The binder covers a patch of uridine kinase from Microbacterium formed by the enzyme's N-terminal helix, the strands and loops beside it, and its C-terminal tail. Small and hydrophobic side chains occupy the middle of this surface, with charged ones around them. Every structure and outcome described here is a computational prediction, and none comes from an assay.

Target sequence: MSEALDAVVAGARGLSVAHRAALIAIDGVDGSGKTTFTARLVDALRPSSMTVVHADDHLHPPEIRHARGRSSPEGFWLDTYDLPSMIAAVDDACRALDDGTFVIVEGMFLHREELRDRWDFSVLLDVPFAVTAARMAERDGTNPDPEHASMRRYVGGQRLYFGAASPWRHADLVVDNSADDARVIEAESSFAATAGKPPHPGSAPFAHRRAL

Starting design, a 64-residue minibinder: MTVKQVIERAYSRMDEKKARDVIKEFEQRLKDAKESGEASEERIEFLRDVVKVMRQQYRKKFGL

The predicted pose of the binder on its target:
């Protein structure tokens, strides 16, 4: 159990939503650890009843997702999720549960303008691309260099998201999930707040600042 | 928001029974962390601070 997880539980216990489940969003890029963080949050919220909605169950089909080109950052940012399908699943899950219960939505891009006002509580998992790309390379065999051409769609799409939606400014908590003991950080010191841009040569390494 | 701000907002929304129950939950989390031998000293201190802020908010809103 981590400091960040305890903070999210504290926030969740304060939610007062009549006649439906409270909605919690766990927003993070691939390789940010959102699946593990979500599973731990589910355990930490016991004995409350809950349902997890995975955004990745609500993708557009490939002919829509890749219509802007297979390497398109814009396609990734704009065309990945079938938002009406996701919203319907969230609404259905909320209706199936009573007061004092939770629906947790985990995925990318959850602080986009179309979605961010739906969440009763939200978390941004903030992990630099140098770390997430390395994790993905170990699991999936992708290129460990986030600046490699094969990563253009993925990394570029996340940069577009950061610039367009400023998720660190809208999340209730911004969490450094770069190490095993996840920590709450100052939103404006997040990696996302750099717009995900590569460091300038000679710049100091990126560092989070804790927010207690 | 900071962790303190999250707790403050949570307590502004709670009734007294809920507020007491959440303190008990986090006192138990702190006890379990101390007894497990697996929690870092940093996490134990964090939980101690969380419980302290919760108790302060409880007294402020509901009074003793």
């Amino acid at each position: 159990m981590s400091e960040a997880l305890d903070a999210v539980v504290a926030g969740a216990r304060g939610l007062s939503v009549a006649h439906r489940a409270a909605l919690i969003a766990i927003d993070g890029v691939d390789g940010s650890g959102k699946t593990t963080f979500t599973a731990r949050l589910v355990d930490a919220l016991r004995p409350s009843s809950m349902t997890v909605v995975h955004a990745d169950d609500h993708l557009h089909p490939p002919e829509i997702r890749h219509a802007r080109g297979r390497s398109s950052p814009e396609g990734f940012w704009l065309d990945t999720y079938d938002l009406p399908s996701m919203i319907a699943a969230v609404d259905d899950a909320c209706r199936a549960l009573d007061d004092g219960t939770f629906v947790i939505v985990e995925g990318m891009f959850l602080h986009r303008e179309e979605l961010r006002d739906r969440w009763d509580f939200s978390v941004l998992l903030d992990v630099p691309f140098a770390v997430t790309a390395a994790r993905m390379a170990e699991r999936d065999g992708t290129n460990p260099d986030p600046e490699h051409a094969s990563m253009r769609r993925y990394v570029g799409g996340q940069r577009l998201y950061f610039g367009a939606a400023s998720p660190w400014r809208h999340a209730d908590l911004v969490v450094d999930n770069s190490a095993d003991d996840a920590r709450v950080i100052e939103a404006e010191s997040s990696f996302a707040a750099t717009a995900g841009k590569p460091p300038h040569p000679g710049s100091a390494p990126f560092a989070h600042r804790r927010a207690l | 928001m900071t962790v303190k701000q999250v707790i403050e907002r949570a307590y502004s929304r709670m009734d007294e029974k809920k507020a007491r129950d959440v303190i008990k939950e986090f006192e138990q989390r702190l006890k379990d962390a101390k007894e497990s031998g697996e929690a870092s000293e940093e996490r134990i201190e964090f939980l101690r601070d969380v419980v302290k802020v919760m108790r302060q908010q409880y007294r402020k809103k509901f009074g003793l």

From the binder's first helix, V3 and V6 rest on hydrophobic target residues. The second helix lies against the target's N-terminal helix, meeting its D6, V9, A10 and R13. The third reaches both ends of the target chain. Each step makes one or more swaps in the best design so far, called the incumbent.

## Step 1: R9H

If R9H is made, binding to the target is predicted to be poorer. R9, in the binder's first helix, forms a salt bridge with target D172, whereas histidine finds no lasting partner. Shorter and mostly neutral, it probably lacks both the reach and the charge for this acid. R9 stays.

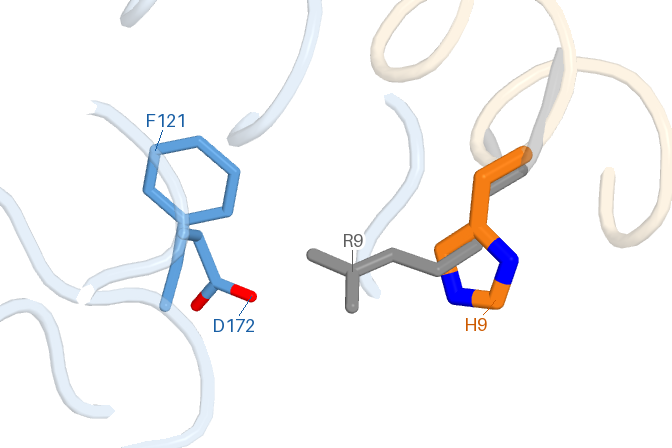
R9H beside target F121 and D172, with the old side chain in gray, the new one in orange and target residues in blue. The close-ups each come from a single predicted structure, whose polar contacts are dashed; the text counts only contacts that most of the models share.

## Step 2: E25Q

Variant E25Q is predicted to lower affinity sharply. E25, in the second helix, pairs with target R13, and with glutamine in its place the binder cannot be positioned reliably. The two side chains are nearly the same size, so the negative charge appears to be what matters. The swap is dropped.

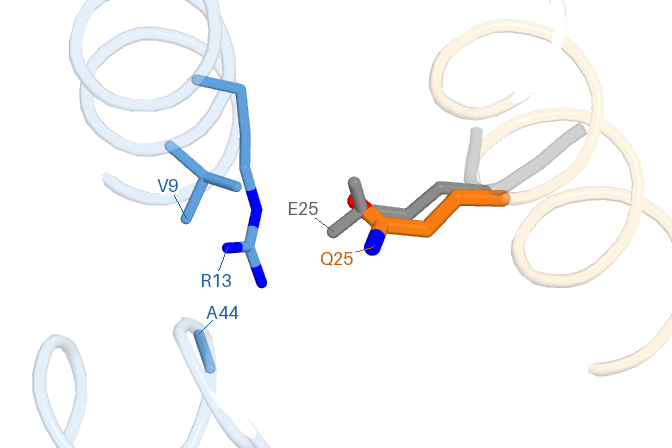
E25Q with target V9, R13 and A44.

## Step 3: K18P

We estimate that K18P greatly diminishes binding. K18 lies against target R13 and hydrogen bonds to its backbone. Proline does neither, binder M14 also loses R13, and the distant bridge from binder E42 to target R183 disappears. Proline's ring constrains the backbone, so it may disturb the second helix as well as remove a contact. The incumbent stands.

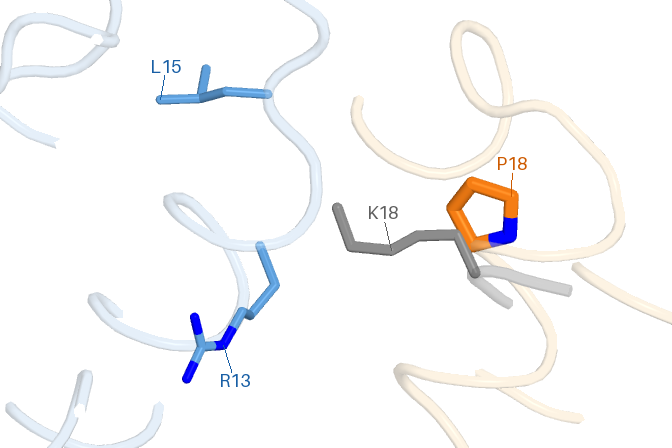
K18P with target R13 and L15.

## Step 4: K18W/R29W/F46H

Prediction places K18W/R29W/F46H far below the incumbent. Beforehand, K18 holds target R13, R29 links to target D6 and the A44 backbone, and F46 rests on target E3 and L212. The variant has no dependable bound arrangement and is discarded. Losing two positive charges, adding bulk or making position 46 more polar could each contribute.

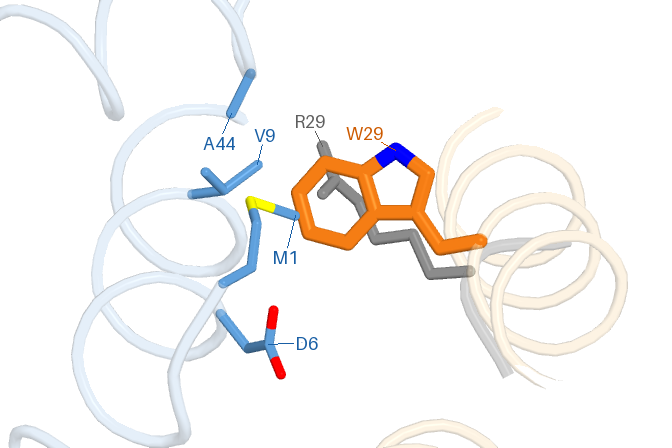
R29W with target M1, D6, V9 and A44.

## Step 5: F26S/R43E/L47Q

With F26S/R43E/L47Q, binding is expected to be much poorer. F26 covers target D6, V9 and A10, while R43 forms a salt bridge with that same D6 and L47 leans on it. The swaps remove two hydrophobic side chains and put an acid near an acidic stretch of target. Any of these could hurt, but the variant's placement is too uncertain to show how. None is kept.

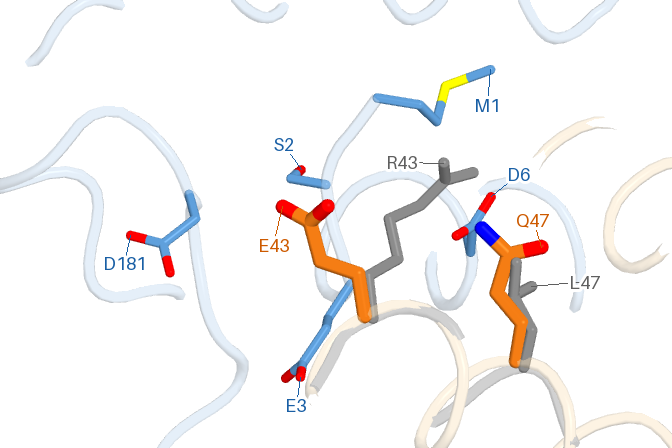
R43E and L47Q, overlaid on the earlier design's pose, with target M1, S2, E3, D6 and D181.

## Step 6: F46Y

Variant F46Y is predicted to be affinity-lowering. In the third helix, tyrosine keeps phenylalanine's contacts with target E3 and L212, adds one with D6 and hydrogen bonds to the E3 backbone. However, binder E42 loses its bridge to target R183, and binder L47 leaves D6. Accommodating the hydroxyl may shift the helix, costing more than the new bond returns. F46 stays.

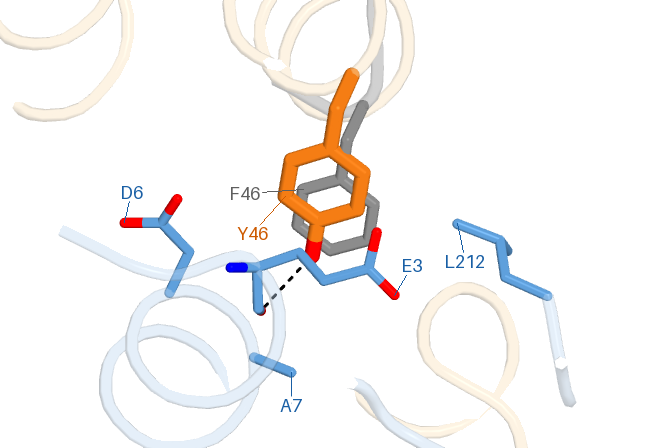
F46Y with target E3, D6, A7 and L212.

## Step 7: F46M

By our estimate, F46M weakens binding greatly. The ring that sits against target E3 and L212 becomes a flexible chain, and no trustworthy complex emerges. Methionine is also hydrophobic, so this result and the tyrosine one together suggest a preference for a flat, wholly nonpolar ring. The incumbent is unchanged.

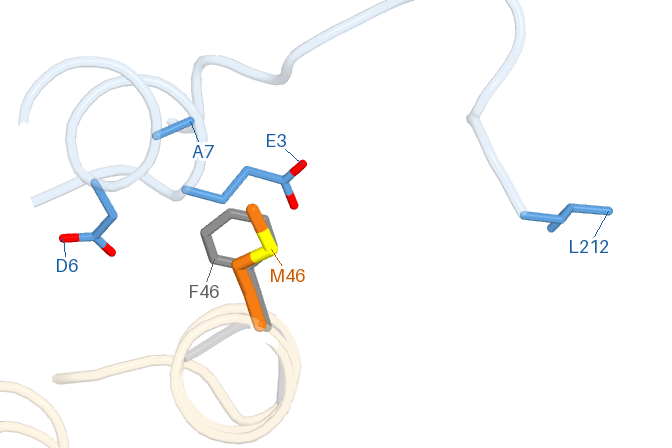
F46M with target E3, D6, A7 and L212.

## Step 8: A10M

The computed comparison puts A10M far below the incumbent. The binder's A10, in its first helix, only grazes the target's A10 and G14, and the methionine variant has no well-defined placement. A light contact need not mean spare room: the helices may approach too closely here for a larger side chain. Alanine stays.

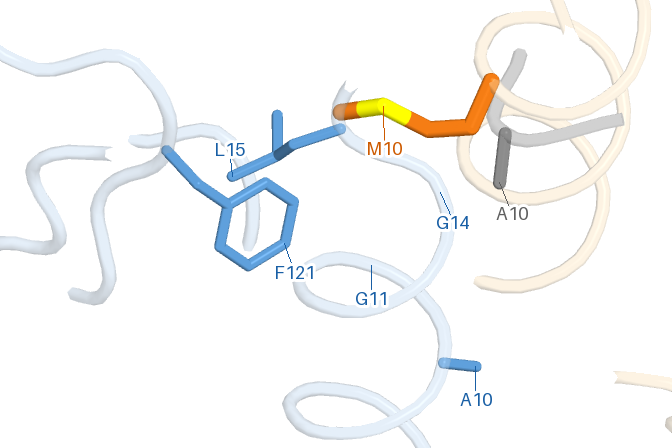
Binder swap A10M with target A10, G11, G14, L15 and F121.

## Step 9: L47K

If L47K is made, binding is predicted to be better. Leucine merely rests on target D6, whereas lysine forms a salt bridge with it and a hydrogen bond to the backbone of target M1. Its neighbours rearrange: binder R29 gives up D6 and lies against target M1, while binder R43 trades its bond to that methionine's backbone for a bridge to target D181. An added positive charge plausibly suits this acidic region. The variant becomes the incumbent.

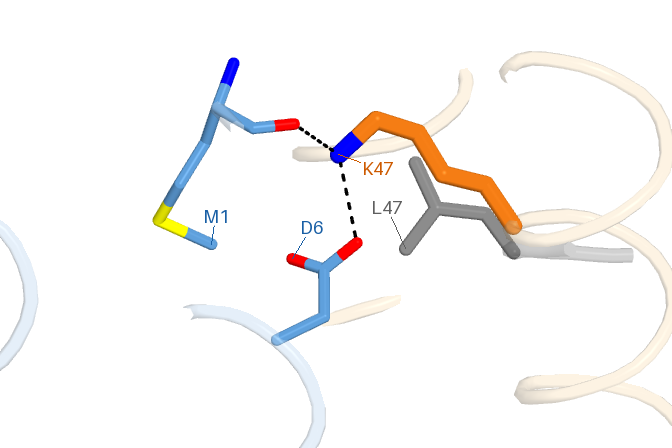
L47K with target M1 and D6.

## Step 10: R29M/E42A/F46W

Variant R29M/E42A/F46W is expected to lower affinity. M29 still touches target M1 but lacks arginine's hydrogen bond to the target A44 backbone. A42 forfeits the bridges to target R183 and R210. W46 stays on target E3 and hydrogen bonds to D6, while binder K47 loses its bond to target M1. The lost polar links may outweigh the new one, though no single swap can be blamed. The L47K design remains the incumbent.

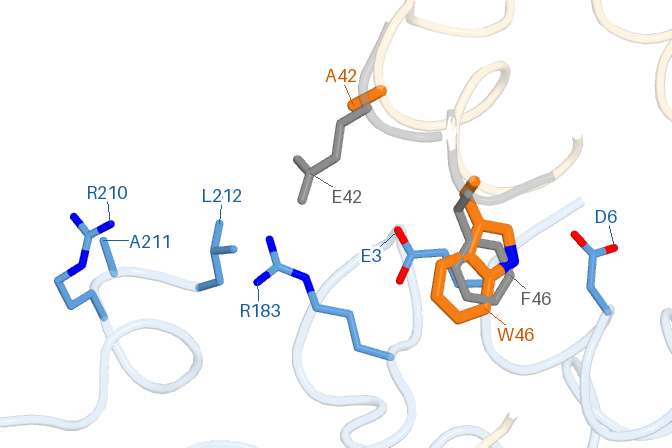
F46W and E42A with target E3, D6, R183, R210, A211 and L212.

## Step 11: Y11F/R43Y/K47L

We estimate that Y11F/R43Y/K47L boosts binding. Where R43 reaches to target D181, Y43 lies across target M1, S2, E3 and D6 and hydrogen bonds to D6. The restored L47 gives up lysine's polar links and only brushes D6, while binder R29 regains its bridge to that acid. Position 11 has no persistent target contact in either form.

Tyrosine's broad ring and hydroxyl offer a plausible explanation, although this step cannot separate the swaps. All three are carried forward, which undoes L47K.

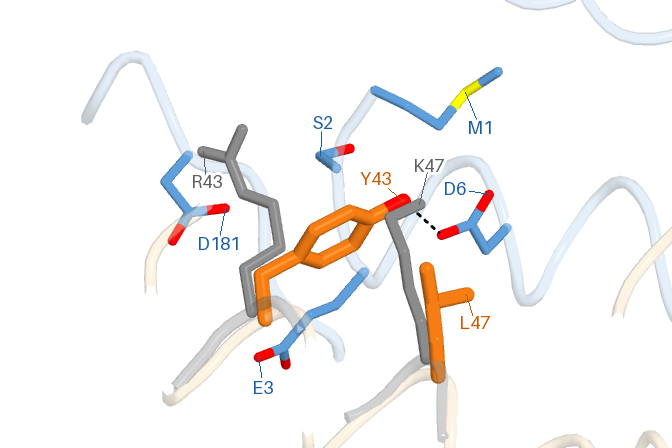
R43Y and K47L with target M1, S2, E3, D6 and D181.

## Step 12: A10I

Prediction ranks A10I far below the new incumbent. The binder's alanine lightly meets target A10, G11 and G14, and with isoleucine no reliable complex is found. A branched side chain thus fares as poorly as methionine, strengthening the inference that space is tight. A10 is retained.

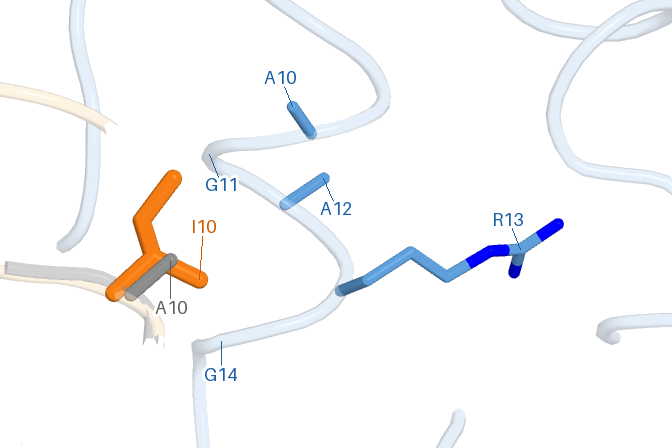
Binder swap A10I, overlaid on the earlier design's pose, with target A10, G11, A12, R13 and G14.

## Step 13: I7S/R29I/E42S

If I7S/R29I/E42S is made, much poorer binding is expected. I7 just reaches target A10, R29 bonds to target D6 and the A44 backbone, and E42 pairs with target R183. The variant's own contacts are uncertain. Its new side chains cannot form salt bridges, and serine at 7 might also loosen the binder's fold, but these effects cannot be told apart. The swaps are dropped.

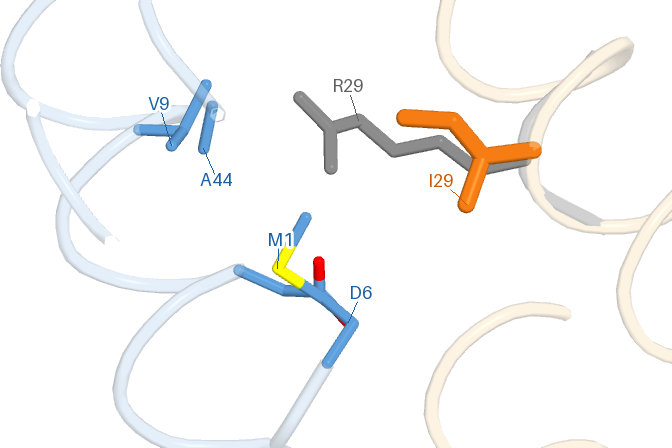
R29I, overlaid on the earlier design's pose, with target M1, D6, V9 and A44.

## Step 14: F26I

Variant F26I is predicted to be strongly affinity-lowering. F26 extends from the second helix over target D6, V9 and A10, and the isoleucine variant finds no convincing fit. A shorter, branched side chain probably cannot cover this turn of target helix as the ring does, despite being hydrophobic. F26 stays.

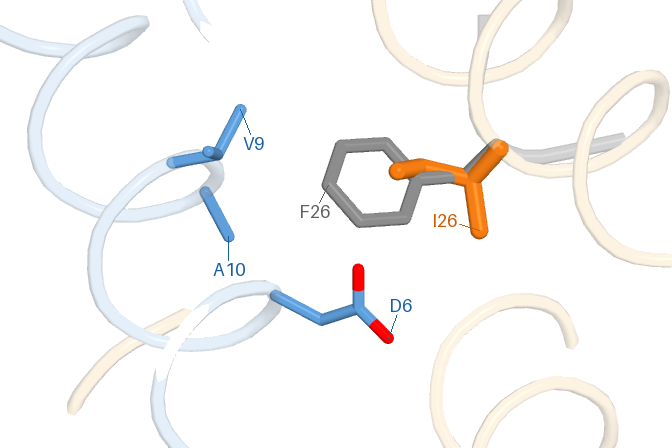
F26I with target D6, V9 and A10.

## Step 15: Y43S

Our estimate is that Y43S greatly diminishes binding. Serine loses all of tyrosine's contacts with the target's N-terminal residues and only skims target D181. Binder F46 comes away from target D6 as binder L47 settles onto it. A hydroxyl alone seems insufficient without the ring that supplies surface and reach. Y43 is kept.

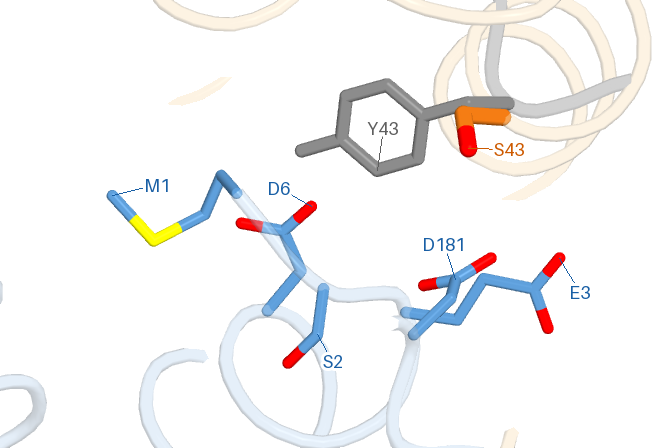
Y43S with target M1, S2, E3, D6 and D181.

## Step 16: M1L/F46M/L47F

Computation places M1L/F46M/L47F far below the incumbent. Binder L1 keeps the backbone hydrogen bond to target D172 but no longer nestles against it. M46 retains target E3 and loses D6, which F47 now covers. Elsewhere, binder R29 loses its bond to target A44, and Y43 leaves target E3. F46M is a likely contributor, given its result alone in step 7, but the other swaps' effects are unknown. The incumbent stands.

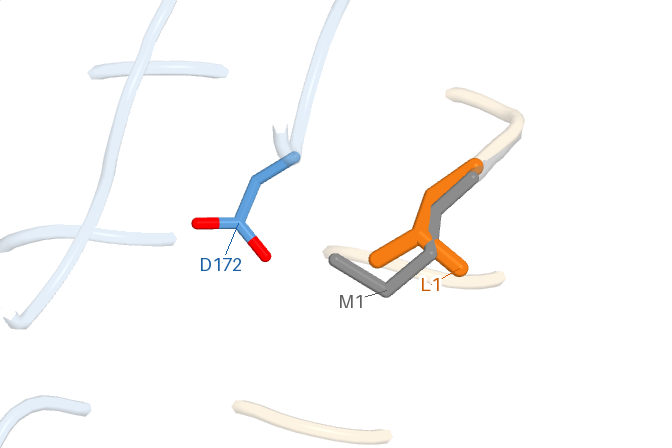
Binder swap M1L with target D172.

## Step 17: V22T/K34E/Y58L

With V22T/K34E/Y58L, binding is predicted to be better. T22 rests on target R13 just as the similarly shaped valine does, and positions 34 and 58 have no sustained target contact before or after. The gains lie elsewhere: binder T2 meets target A211 and L212, and binder V3 forms a backbone hydrogen bond with A211. Contacts at the swapped positions do not explain the improvement. All three swaps are carried forward.

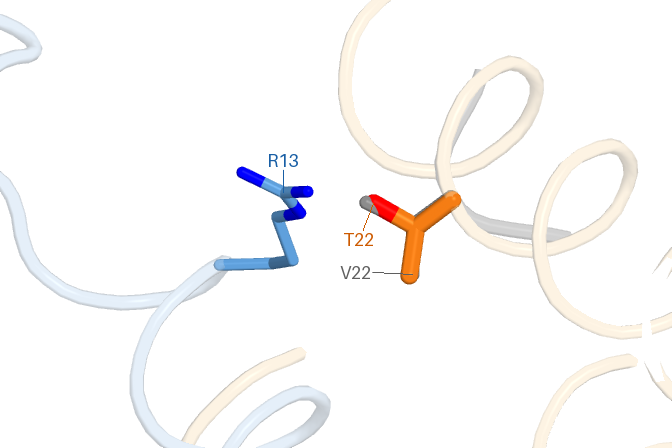
V22T with target R13.

## The resulting design

The best design overall carries Y11F/V22T/K34E/R43Y/Y58L. It is predicted to bind far better than the starting design, and its interface is modelled with confidence.

Final sequence: MTVKQVIERAFSRMDEKKARDTIKEFEQRLKDAEESGEASEEYIEFLRDVVKVMRQQLRKKFGL

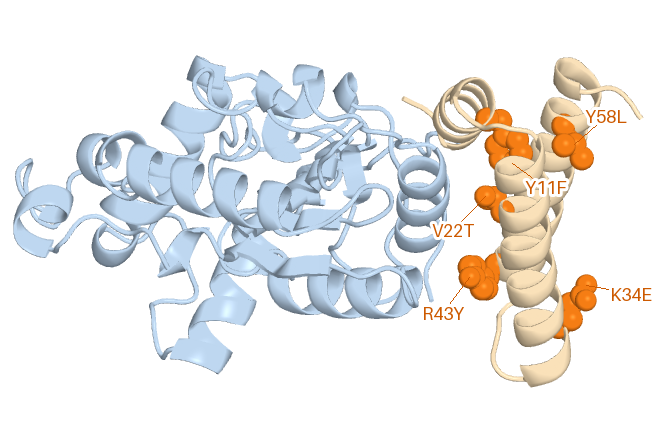
The whole final complex, with the target in pale blue, the binder in pale orange and side chains that differ from the start as orange spheres.

Against the target's N-terminal residues, the predictions favor three aromatic side chains from the binder: phenylalanine at 26 over target D6, V9 and A10, tyrosine at 43 bonded to target D6, and phenylalanine at 46 against target E3, D6 and L212. The binder's own N-terminus adds backbone hydrogen bonds to target D172 and the C-terminal tail. Its V3 and V6 supply hydrophobic contacts, although neither is varied here.

Around these, the predictions favor complementary charges, most clearly arginine at 9 for target D172 and glutamate at 25 for target R13, with lysine at 18 lying alongside. Binder R29 near target D6, and E42 near target R183 and R210, fit the same pattern, though their evidence comes only from combined swaps. Position 47 depends on its setting: lysine is preferred in the starting design, while the best design has leucine beside Y43.

The changes to avoid, according to the predictions, are enlarging the binder's A10, putting proline at 18, neutralizing 9 or 25, removing the ring at 26, 43 or 46, and adding a hydroxyl to F46.